The target is a DUF2835 family protein from Succinimonas.

Target sequence: MANNILTFSVSLSAEEVLAMYRGDIRRVMVITDNGLRVDINAQHFMNFTTRQGIHGRFRIVLDSNNKLVRMEKIG

Starting antibody Fv, with heavy (HC) and light (LC) chains each numbered sequentially: VH: QVQLQQPGAELVQPGTSVRLSCKASGYTITNYFMHWVKQRPGQGLEWIGEILPIFDYINYNEKFKTKATLTVDKSSSTAYMQLSSLTSEDSAVYYCTRYSFAYLSLDYWGQGTLVTVSA VL: DIQMTQSPASLSASVGETVTITCRASGNAGYGLAWYQQKQGKSPQLLVYNNEDLDDGVPSRFSGSESGTQYSLKINSLQPEDFGSYYCQHHFGGRPTFGSGTKLELK

This is the structural model for those sequences.
């Protein structure tokens, strides 16, 4: 099956990540390196939480139905 | 493999304080909310508060803001709840429970500590 | 605050029957809803998360569903170990809100 691979940067403050835990922020909109706007369920970011929030470069793999298969931190 | 270990019972005097413990194993305690829940005999579940140690964040049900104090000792992987100025209304089972970000729910529960406040 | 209205408060049923328990949220519920089982003298245990997803080890006779602000837990072909109390729980604005509970008793 063909999968789409998209990369992007994320910078979410500790306050924003706390709002995700509280349910006030449920989706994170990102702009991919190739210019697409993608809305991602916030839960996929929560394993990357640090004291300073969530910061870094990420890769997502989408299946042929554009469903998120996995997300990886790449930098 | 995740476990939350609570002592079974505490018998305490009115007007005193008690500190309830919840020892976590099988995961890193600082990276998850720990919640505390009260259940009086024959009654339902009442949320007390939550603590997320990685952000030094604590949030209380307003009803419990002056009754309960939540802390975590990272070195012993133990969460604590202190109950102050005990009255008969505080006699209940108190659970600690872990919040799962993946499930947005309380996935592991301690066995509960029965607090009995008597003269 | 969002309130969870759970019904029925108690329910008597026989082994082998099918039962349904409901919760209704008073407003915009946010994320999905969880269901917990509490057997007499034990701590609650997670059964269902995200409205309909079964926790590991939960038998397939349990199923969760939603319609608008109404959420249901269905138990097909009750077994002796299914008797106890059931609670729904919604997490909104950082504050868990529990339903009042349903006591499922052997008829």
């Amino acid at each position: 099956m063909a999968n789409n691979i998209l990369t992007f940067s994320v910078s979410l403050s500790a306050e924003e990540v706390l709002a995700m835990y509280r349910g006030d922020i449920r989706r994170v909109m990102v702009i991919t390196d190739n210019g697409l706007r993608v809305d991602i369920n916030a839960q996929h970011f929560m394993n990357f939480t640090t004291r300073q929030g969530i910061h870094g470069r990420f890769r997502i793999v989408l299946d042929s139905n554009n469903k998120l298969v996995r997300m990886e931190k790449i930098g | 493999q995740v476990q939350l270990q609570q002592p079974g019972a505490e018998l305490v005097q009115p007007g005193t304080s008690v500190r309830l413990s919840c020892k976590a194993s099988g995961y890193t305690i600082t990276n998850y909310f720990m919640h505390w829940v009260k259940q009086r005999p024959g009654q339902g579940l009442e949320w007390i508060g939550e603590i997320l140690p990685i952000f030094d964040y604590i949030n209380y049900n307003e009803k419990f803001k002056t009754k309960a104090t939540l802390t975590v000792d990272k070195s012993s992987s133990t969460a604590y709840m202190q109950l102050s100025s005990l009255t008969s209304e505080d006699s209940a089972v108190y659970y600690c429970t872990r919040y799962s970000f993946a499930y947005l729910s309380l996935d592991y529960w301690g066995q509960g500590t029965l607090v009995t406040v008597s003269a | 605050d969002i309130q969870m209205t759970q019904s029925p408060a108690s329910l008597s049923a026989s082994v082998g029957e099918t039962v349904t328990i409901t919760c209704r949220a008073s407003g915009n519920a946010g994320y999905g809803l969880a269901w917990y089982q509490q057997k007499q003298g034990k701590s609650p245990q997670l059964l269902v998360y995200n409205n309909e997803d079964l926790d590991d080890g939960v038998p397939s006779r349990f199923s969760g569903s939603e319609s608008g602000t109404q959420y249901s837990l269905k138990i097909n072909s009750l077994q002796p170990e299914d008797f106890g109390s059931y609670y729904c729980q919604h997490h909104f604005g950082g504050r868990p809100t529990f339903g009042s509970g349903t006591k499922l008793e052997l008829k």

All structures and outcomes described here are computed predictions, and none has been confirmed by experiment.

## Candidate 1: LC G94->H

LC G94, in CDR-L3, makes a backbone-to-backbone hydrogen bond with target R22. Replacing it with histidine leaves predicted binding essentially unchanged. The histidine both hydrogen-bonds to R22 and rests against it, but the added contact brings no evident benefit. The starting design remains the template, the best design so far, on which each new candidate is built.

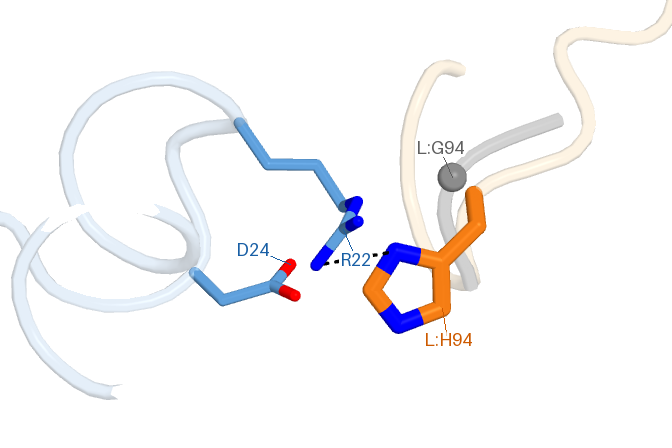
Overlay of LC G94->H near target R22 and D24, with the old side chain gray, the new one orange and target residues blue. Here and below, any dashes link polar atoms that lie close in one sampled model; some don't hold up in repeat predictions, and the text doesn't count them.

## Candidate 2: HC L52->I + HC F55->R + LC Y31->T

In CDR-H2, HC L52 contacts target Y21, while HC F55 covers target A14, V17, Y21, T49 and R51. LC Y31 has no steady contact. The candidate is predicted to bind more weakly and cannot be placed reliably on the target. A charged arginine may suit the largely nonpolar patch poorly, especially beside R51, although the three edits cannot be separated.

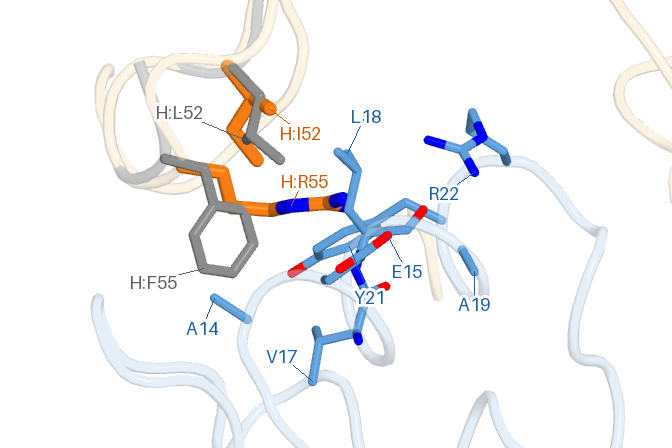
Overlay of HC L52->I + HC F55->R near target A14, V17, L18 and Y21.

## Candidate 3: HC L52->D

Here the leucine against target Y21 changes alone, to aspartate. The result is a predicted loss, with no dependable binding geometry. A short, charged side chain is probably a poor substitute for a hydrocarbon surface next to the tyrosine ring.

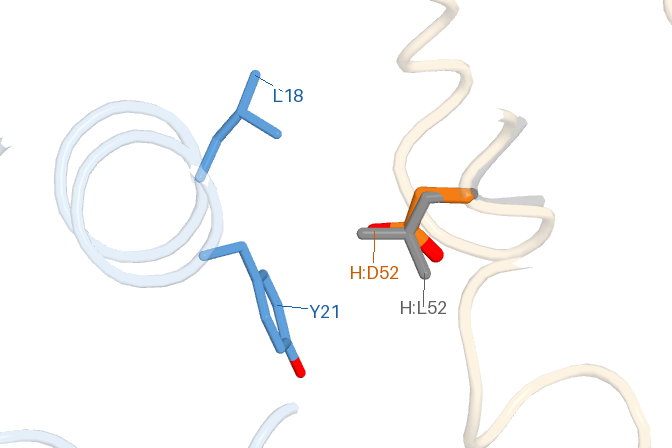
Overlay of HC L52->D beside target L18 and Y21.

## Candidate 4: HC I54->D

HC I54, in CDR-H2, lies against R51 in a target loop, so this edit puts an acid near a basic residue. Predicted binding weakens. The pose is too uncertain to reveal new contacts, but any attraction to R51 apparently fails to make up for the isoleucine's nonpolar packing.

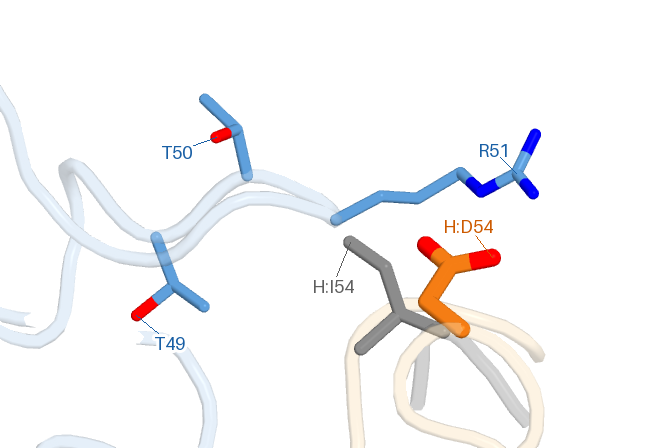
Overlay of HC I54->D beside target T49, T50 and R51.

## Candidate 5: HC F33->L + HC Y57->N + HC F101->V

Three aromatic residues shrink together. HC F33 in CDR-H1 touches target Y21, HC Y57 in CDR-H2 touches target L18 and R22, and HC F101 in CDR-H3 touches target Y21 and M46. Predicted binding holds level, and the template is retained.

HC L33 keeps Y21, HC N57 keeps only L18, and HC V101 adds target Q43 to the earlier partners. HC A102 also reaches Q43, and HC N31 gains a backbone hydrogen bond with Y21. These additions may offset the lost ring surface.

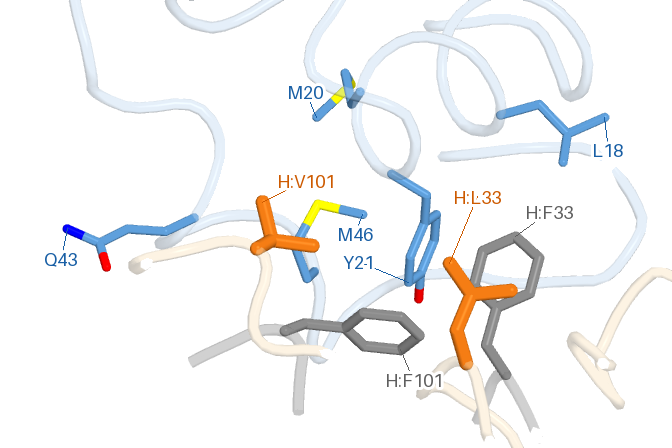
HC F33->L + HC F101->V with target L18, Y21, Q43 and M46.

## Candidate 6: HC F101->K

The CDR-H3 phenylalanine that meets target Y21 and M46 now becomes lysine. This gives a predicted gain, and the candidate becomes the template.

HC K101 preserves both contacts and adds target G23. Elsewhere, HC I54 comes against Y21 and LC F92 against target D24. The lysine's methylene chain plausibly supplies the packing while its polar tip suits the neighbouring loop. No salt bridge appears to account for the gain.

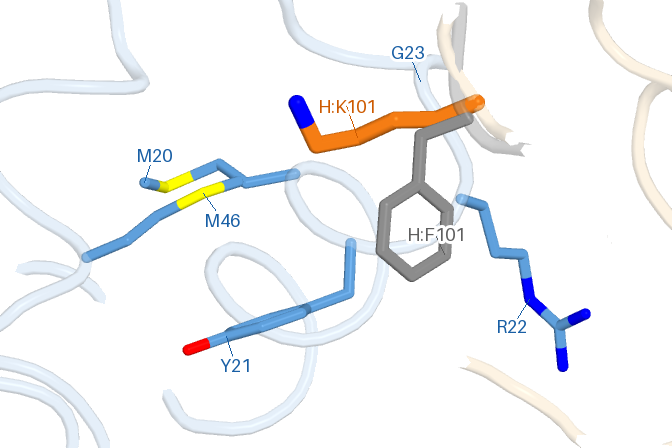
Overlay of HC F101->K among target Y21, R22, G23 and M46.

## Candidate 7: HC N31->D + HC I54->P + HC F55->Y

In the new template, HC N31 of CDR-H1 grazes target Y21, HC I54 rests on it, and HC F55 contacts target A14, V17, L18 and T49. Editing all three produces a large predicted loss and no trustworthy pose. Proline may distort CDR-H2, and the added hydroxyl or charge may be costly to bury, but no single edit can be blamed.

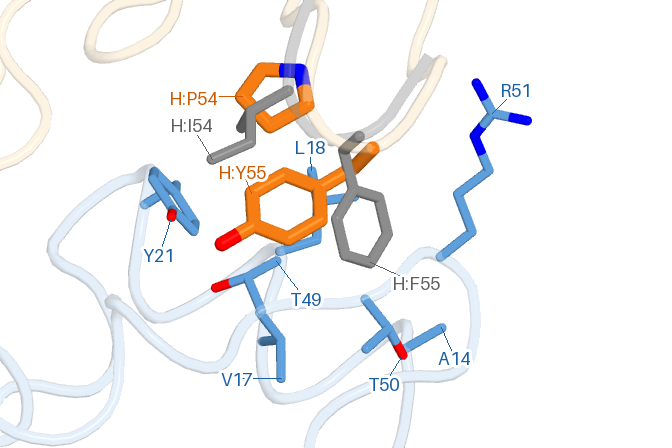
Overlay of HC I54->P + HC F55->Y near target V17, L18, Y21 and T49.

## Candidate 8: LC L33->V

This edit shortens a CDR-L1 residue that has no stable contact with the target. It is neutral in the prediction and is not kept. The valine likewise stays out of the interface, which probably explains the indifference.

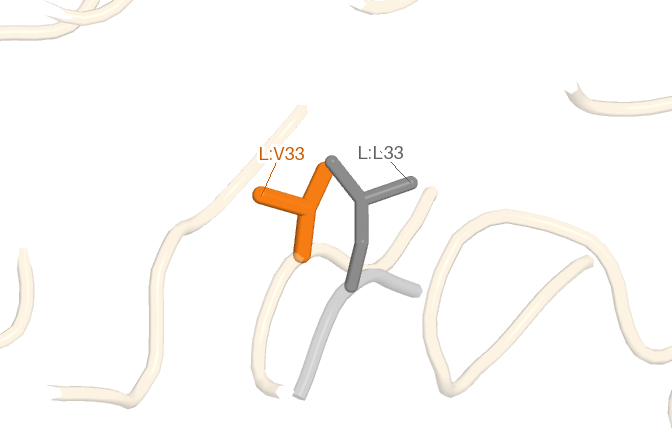
LC L33->V, with no target residue near enough to draw.

## Candidate 9: HC F55->L

Leucine replaces the ring that lies against target A14, V17 and L18 in a helix and T49 in a loop. The candidate is predicted to bind much more tightly and takes over as the template.

HC L55 retains V17, L18 and T49 while giving up A14. HC I54 now also reaches T49, and LC F92 loses its packing against target D24. A smaller, branched hydrophobe probably fits better between helix and loop, letting its neighbour settle in. This agrees with the losses in the candidates carrying arginine or tyrosine here, though both include other edits.

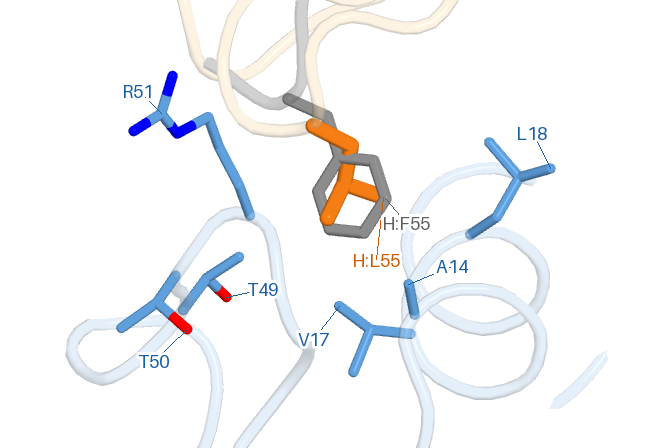
HC F55->L with target A14, V17, L18 and T49.

## Candidate 10: HC A102->D + HC L104->R + LC F92->Y

In CDR-H3, HC A102 has no steady partner and HC L104 only brushes target R22, G23 and R26. LC F92, in CDR-L3, is in marginal contact with target D24. Together the edits yield a predicted gain, and all three enter the template.

HC R104 forms a salt bridge with D24, although it also approaches the like-charged R26. HC D102 lightly touches R26, and LC Y92 makes no lasting contact. HC Y57 gains a hydrogen bond to R22, while HC K101 trades G23 for R22 and adds a backbone hydrogen bond with R26. A more polar CDR-H3 may complement this charged loop, but the credit belongs to the group.

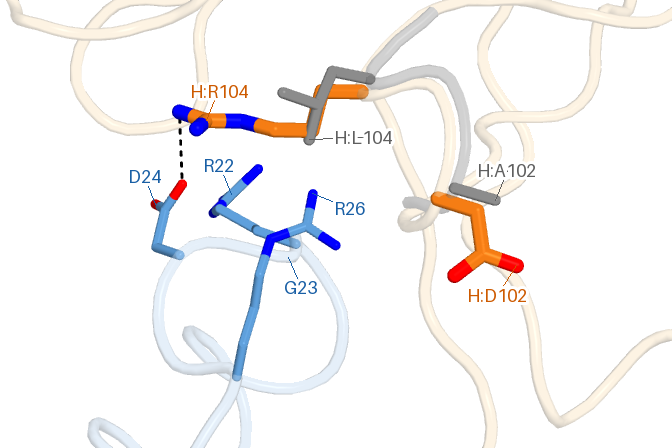
HC A102->D + HC L104->R facing target R22, G23, D24 and R26.

## Candidate 11: HC Y57->R + HC Y99->I + LC G93->M

All three positions border target R22. HC Y57 hydrogen-bonds to it and touches target L18, HC Y99 in CDR-H3 lies against it and hydrogen-bonds to its backbone, and LC G93 skims it. Predicted binding falls sharply, leaving no credible pose. Removing both tyrosines while bringing a positive charge close to R22 is a plausible cause, though crowding by methionine could contribute.

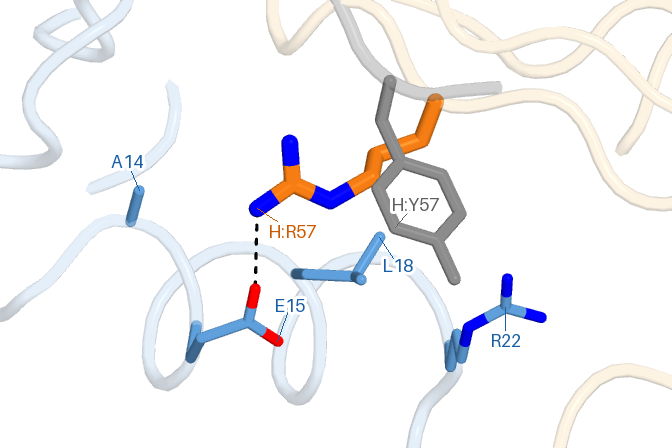
HC Y57->R near target A14, E15, L18 and R22.

## Candidate 12: LC N51->V

Valine replaces a CDR-L2 asparagine that has no consistent target contact. The prediction shows no appreciable change, so the template stands. The valine finds no partner either. The salt bridge from HC R104 to target D24 disappears, which suggests that it contributes little by itself.

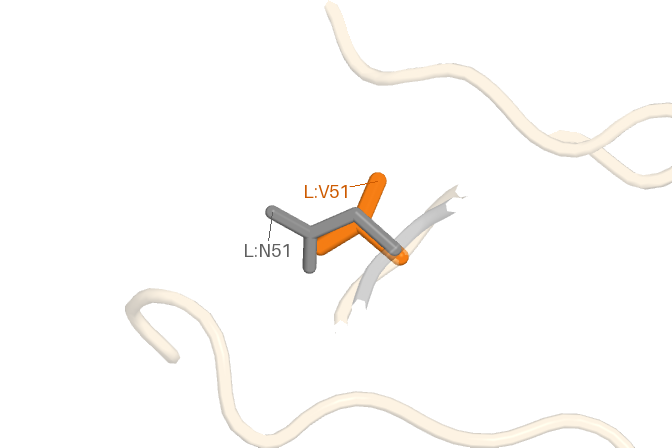
LC N51->V, with no target residue within drawing range.

## Candidate 13: HC L52->N

The leucine against target Y21 is exchanged for an uncharged polar residue of similar size. A large predicted loss follows. HC N52 hardly reaches Y21, and HC I54 loses its own contact with that residue, although HC L55 gains one. Since aspartate is also unfavorable here, the likely problem is the loss of nonpolar packing rather than charge alone.

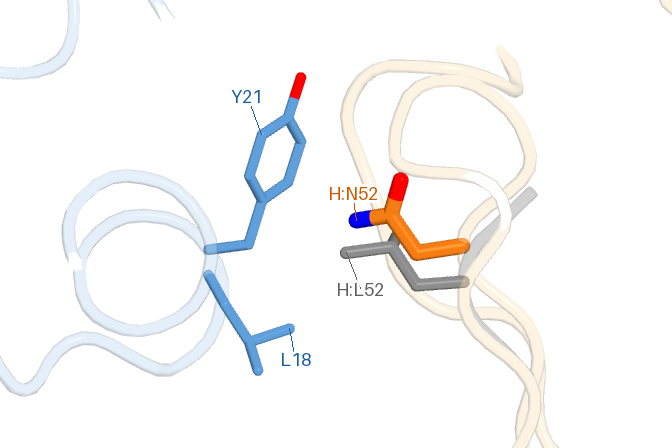
HC L52->N beside target L18 and Y21.

## Candidate 14: LC G94->D

LC G94 now only grazes target R22, and aspartate places an opposite charge nearby. Predicted binding is about the same, and the edit is dropped. The aspartate remains at the fringe of R22 without a salt bridge. As with histidine, the position appears tolerant but unrewarding.

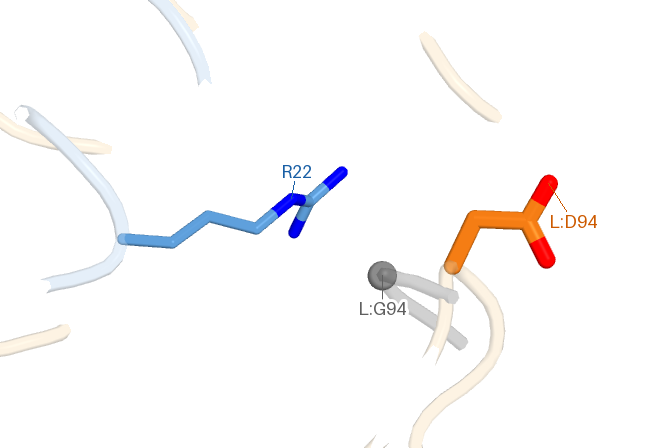
LC G94->D next to target R22.

## Candidate 15: HC K101->Y

HC K101 contacts target Y21, R22 and M46 and has a backbone hydrogen bond with target R26. With tyrosine in its place, the candidate is predicted to bind about equally well, and lysine stays in the template.

HC Y101 keeps all of these contacts except R22. HC D102 gains a backbone hydrogen bond with R26, while HC R104 loses its bridge to target D24. A positive charge thus seems unnecessary at HC 101, at least in this template. What lysine and tyrosine share, and phenylalanine lacks, is a polar tip on a nonpolar body.

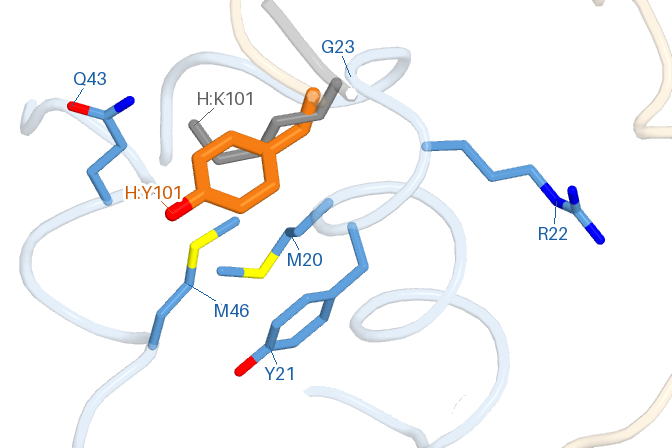
HC K101->Y among target Y21, R22, Q43 and M46.

## Candidate 16: LC Y31->F

This edit removes the hydroxyl from a CDR-L1 residue without a steady target contact. There is neither a predicted gain nor a loss, and the template is unchanged. LC F31 also stays clear of the target. The hydrogen bond from HC Y57 to target R22 and the bridge from HC R104 to target D24 both vanish. The local contacts do not explain why, but neither interaction appears essential.

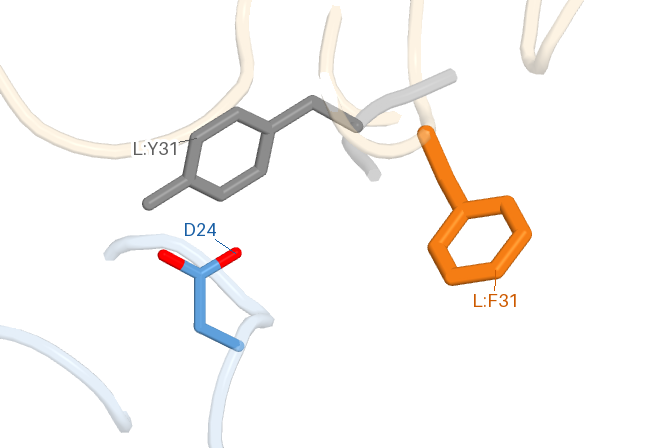
LC Y31->F with target D24.

## The resulting design and the target's preferences

Candidate 10 is the best design overall, carrying HC F55->L + HC F101->K + HC A102->D + HC L104->R + LC F92->Y. It is predicted to bind much more tightly than the starting design, through a confidently modelled interface.

Final sequence: VH: QVQLQQPGAELVQPGTSVRLSCKASGYTITNYFMHWVKQRPGQGLEWIGEILPILDYINYNEKFKTKATLTVDKSSSTAYMQLSSLTSEDSAVYYCTRYSKDYRSLDYWGQGTLVTVSA VL: DIQMTQSPASLSASVGETVTITCRASGNAGYGLAWYQQKQGKSPQLLVYNNEDLDDGVPSRFSGSESGTQYSLKINSLQPEDFGSYYCQHHYGGRPTFGSGTKLELK

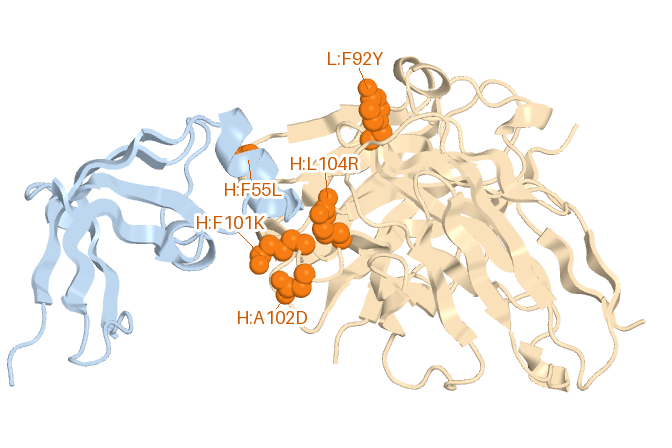
The final complex, with the target pale blue, the binder pale orange and the side chains that differ from the start as orange spheres.

The predictions favor a heavy-chain interface with a nonpolar centre. HC F33, L52 and I54 gather around target Y21, while HC L55 spans target V17, L18, T49 and R51. Branched aliphatic side chains suit HC 52, 54 and 55, and leucine in place of phenylalanine at HC 55 gives the largest predicted gain. HC 101 is well served by lysine or tyrosine, either of which lies against target Y21 and M46.

Polar contacts surround this centre. Target R22 is held by HC Y57, HC Y99 and a salt bridge from HC E50, and target R51 pairs with HC D56, though neither acid is tested by an edit. HC D102 and R104, near target D24 and R26, are favored as a group with LC Y92, but the D24 salt bridge itself seems dispensable.

The predictions argue against polar residues at HC 52 and aspartate at HC 54. On the weaker evidence of combined edits, they also discourage proline at HC 54, arginine or tyrosine at HC 55, and replacing both tyrosines around target R22. The single light-chain edits tried make little difference, so the priority is close nonpolar packing by CDR-H2 against target V17, L18 and Y21.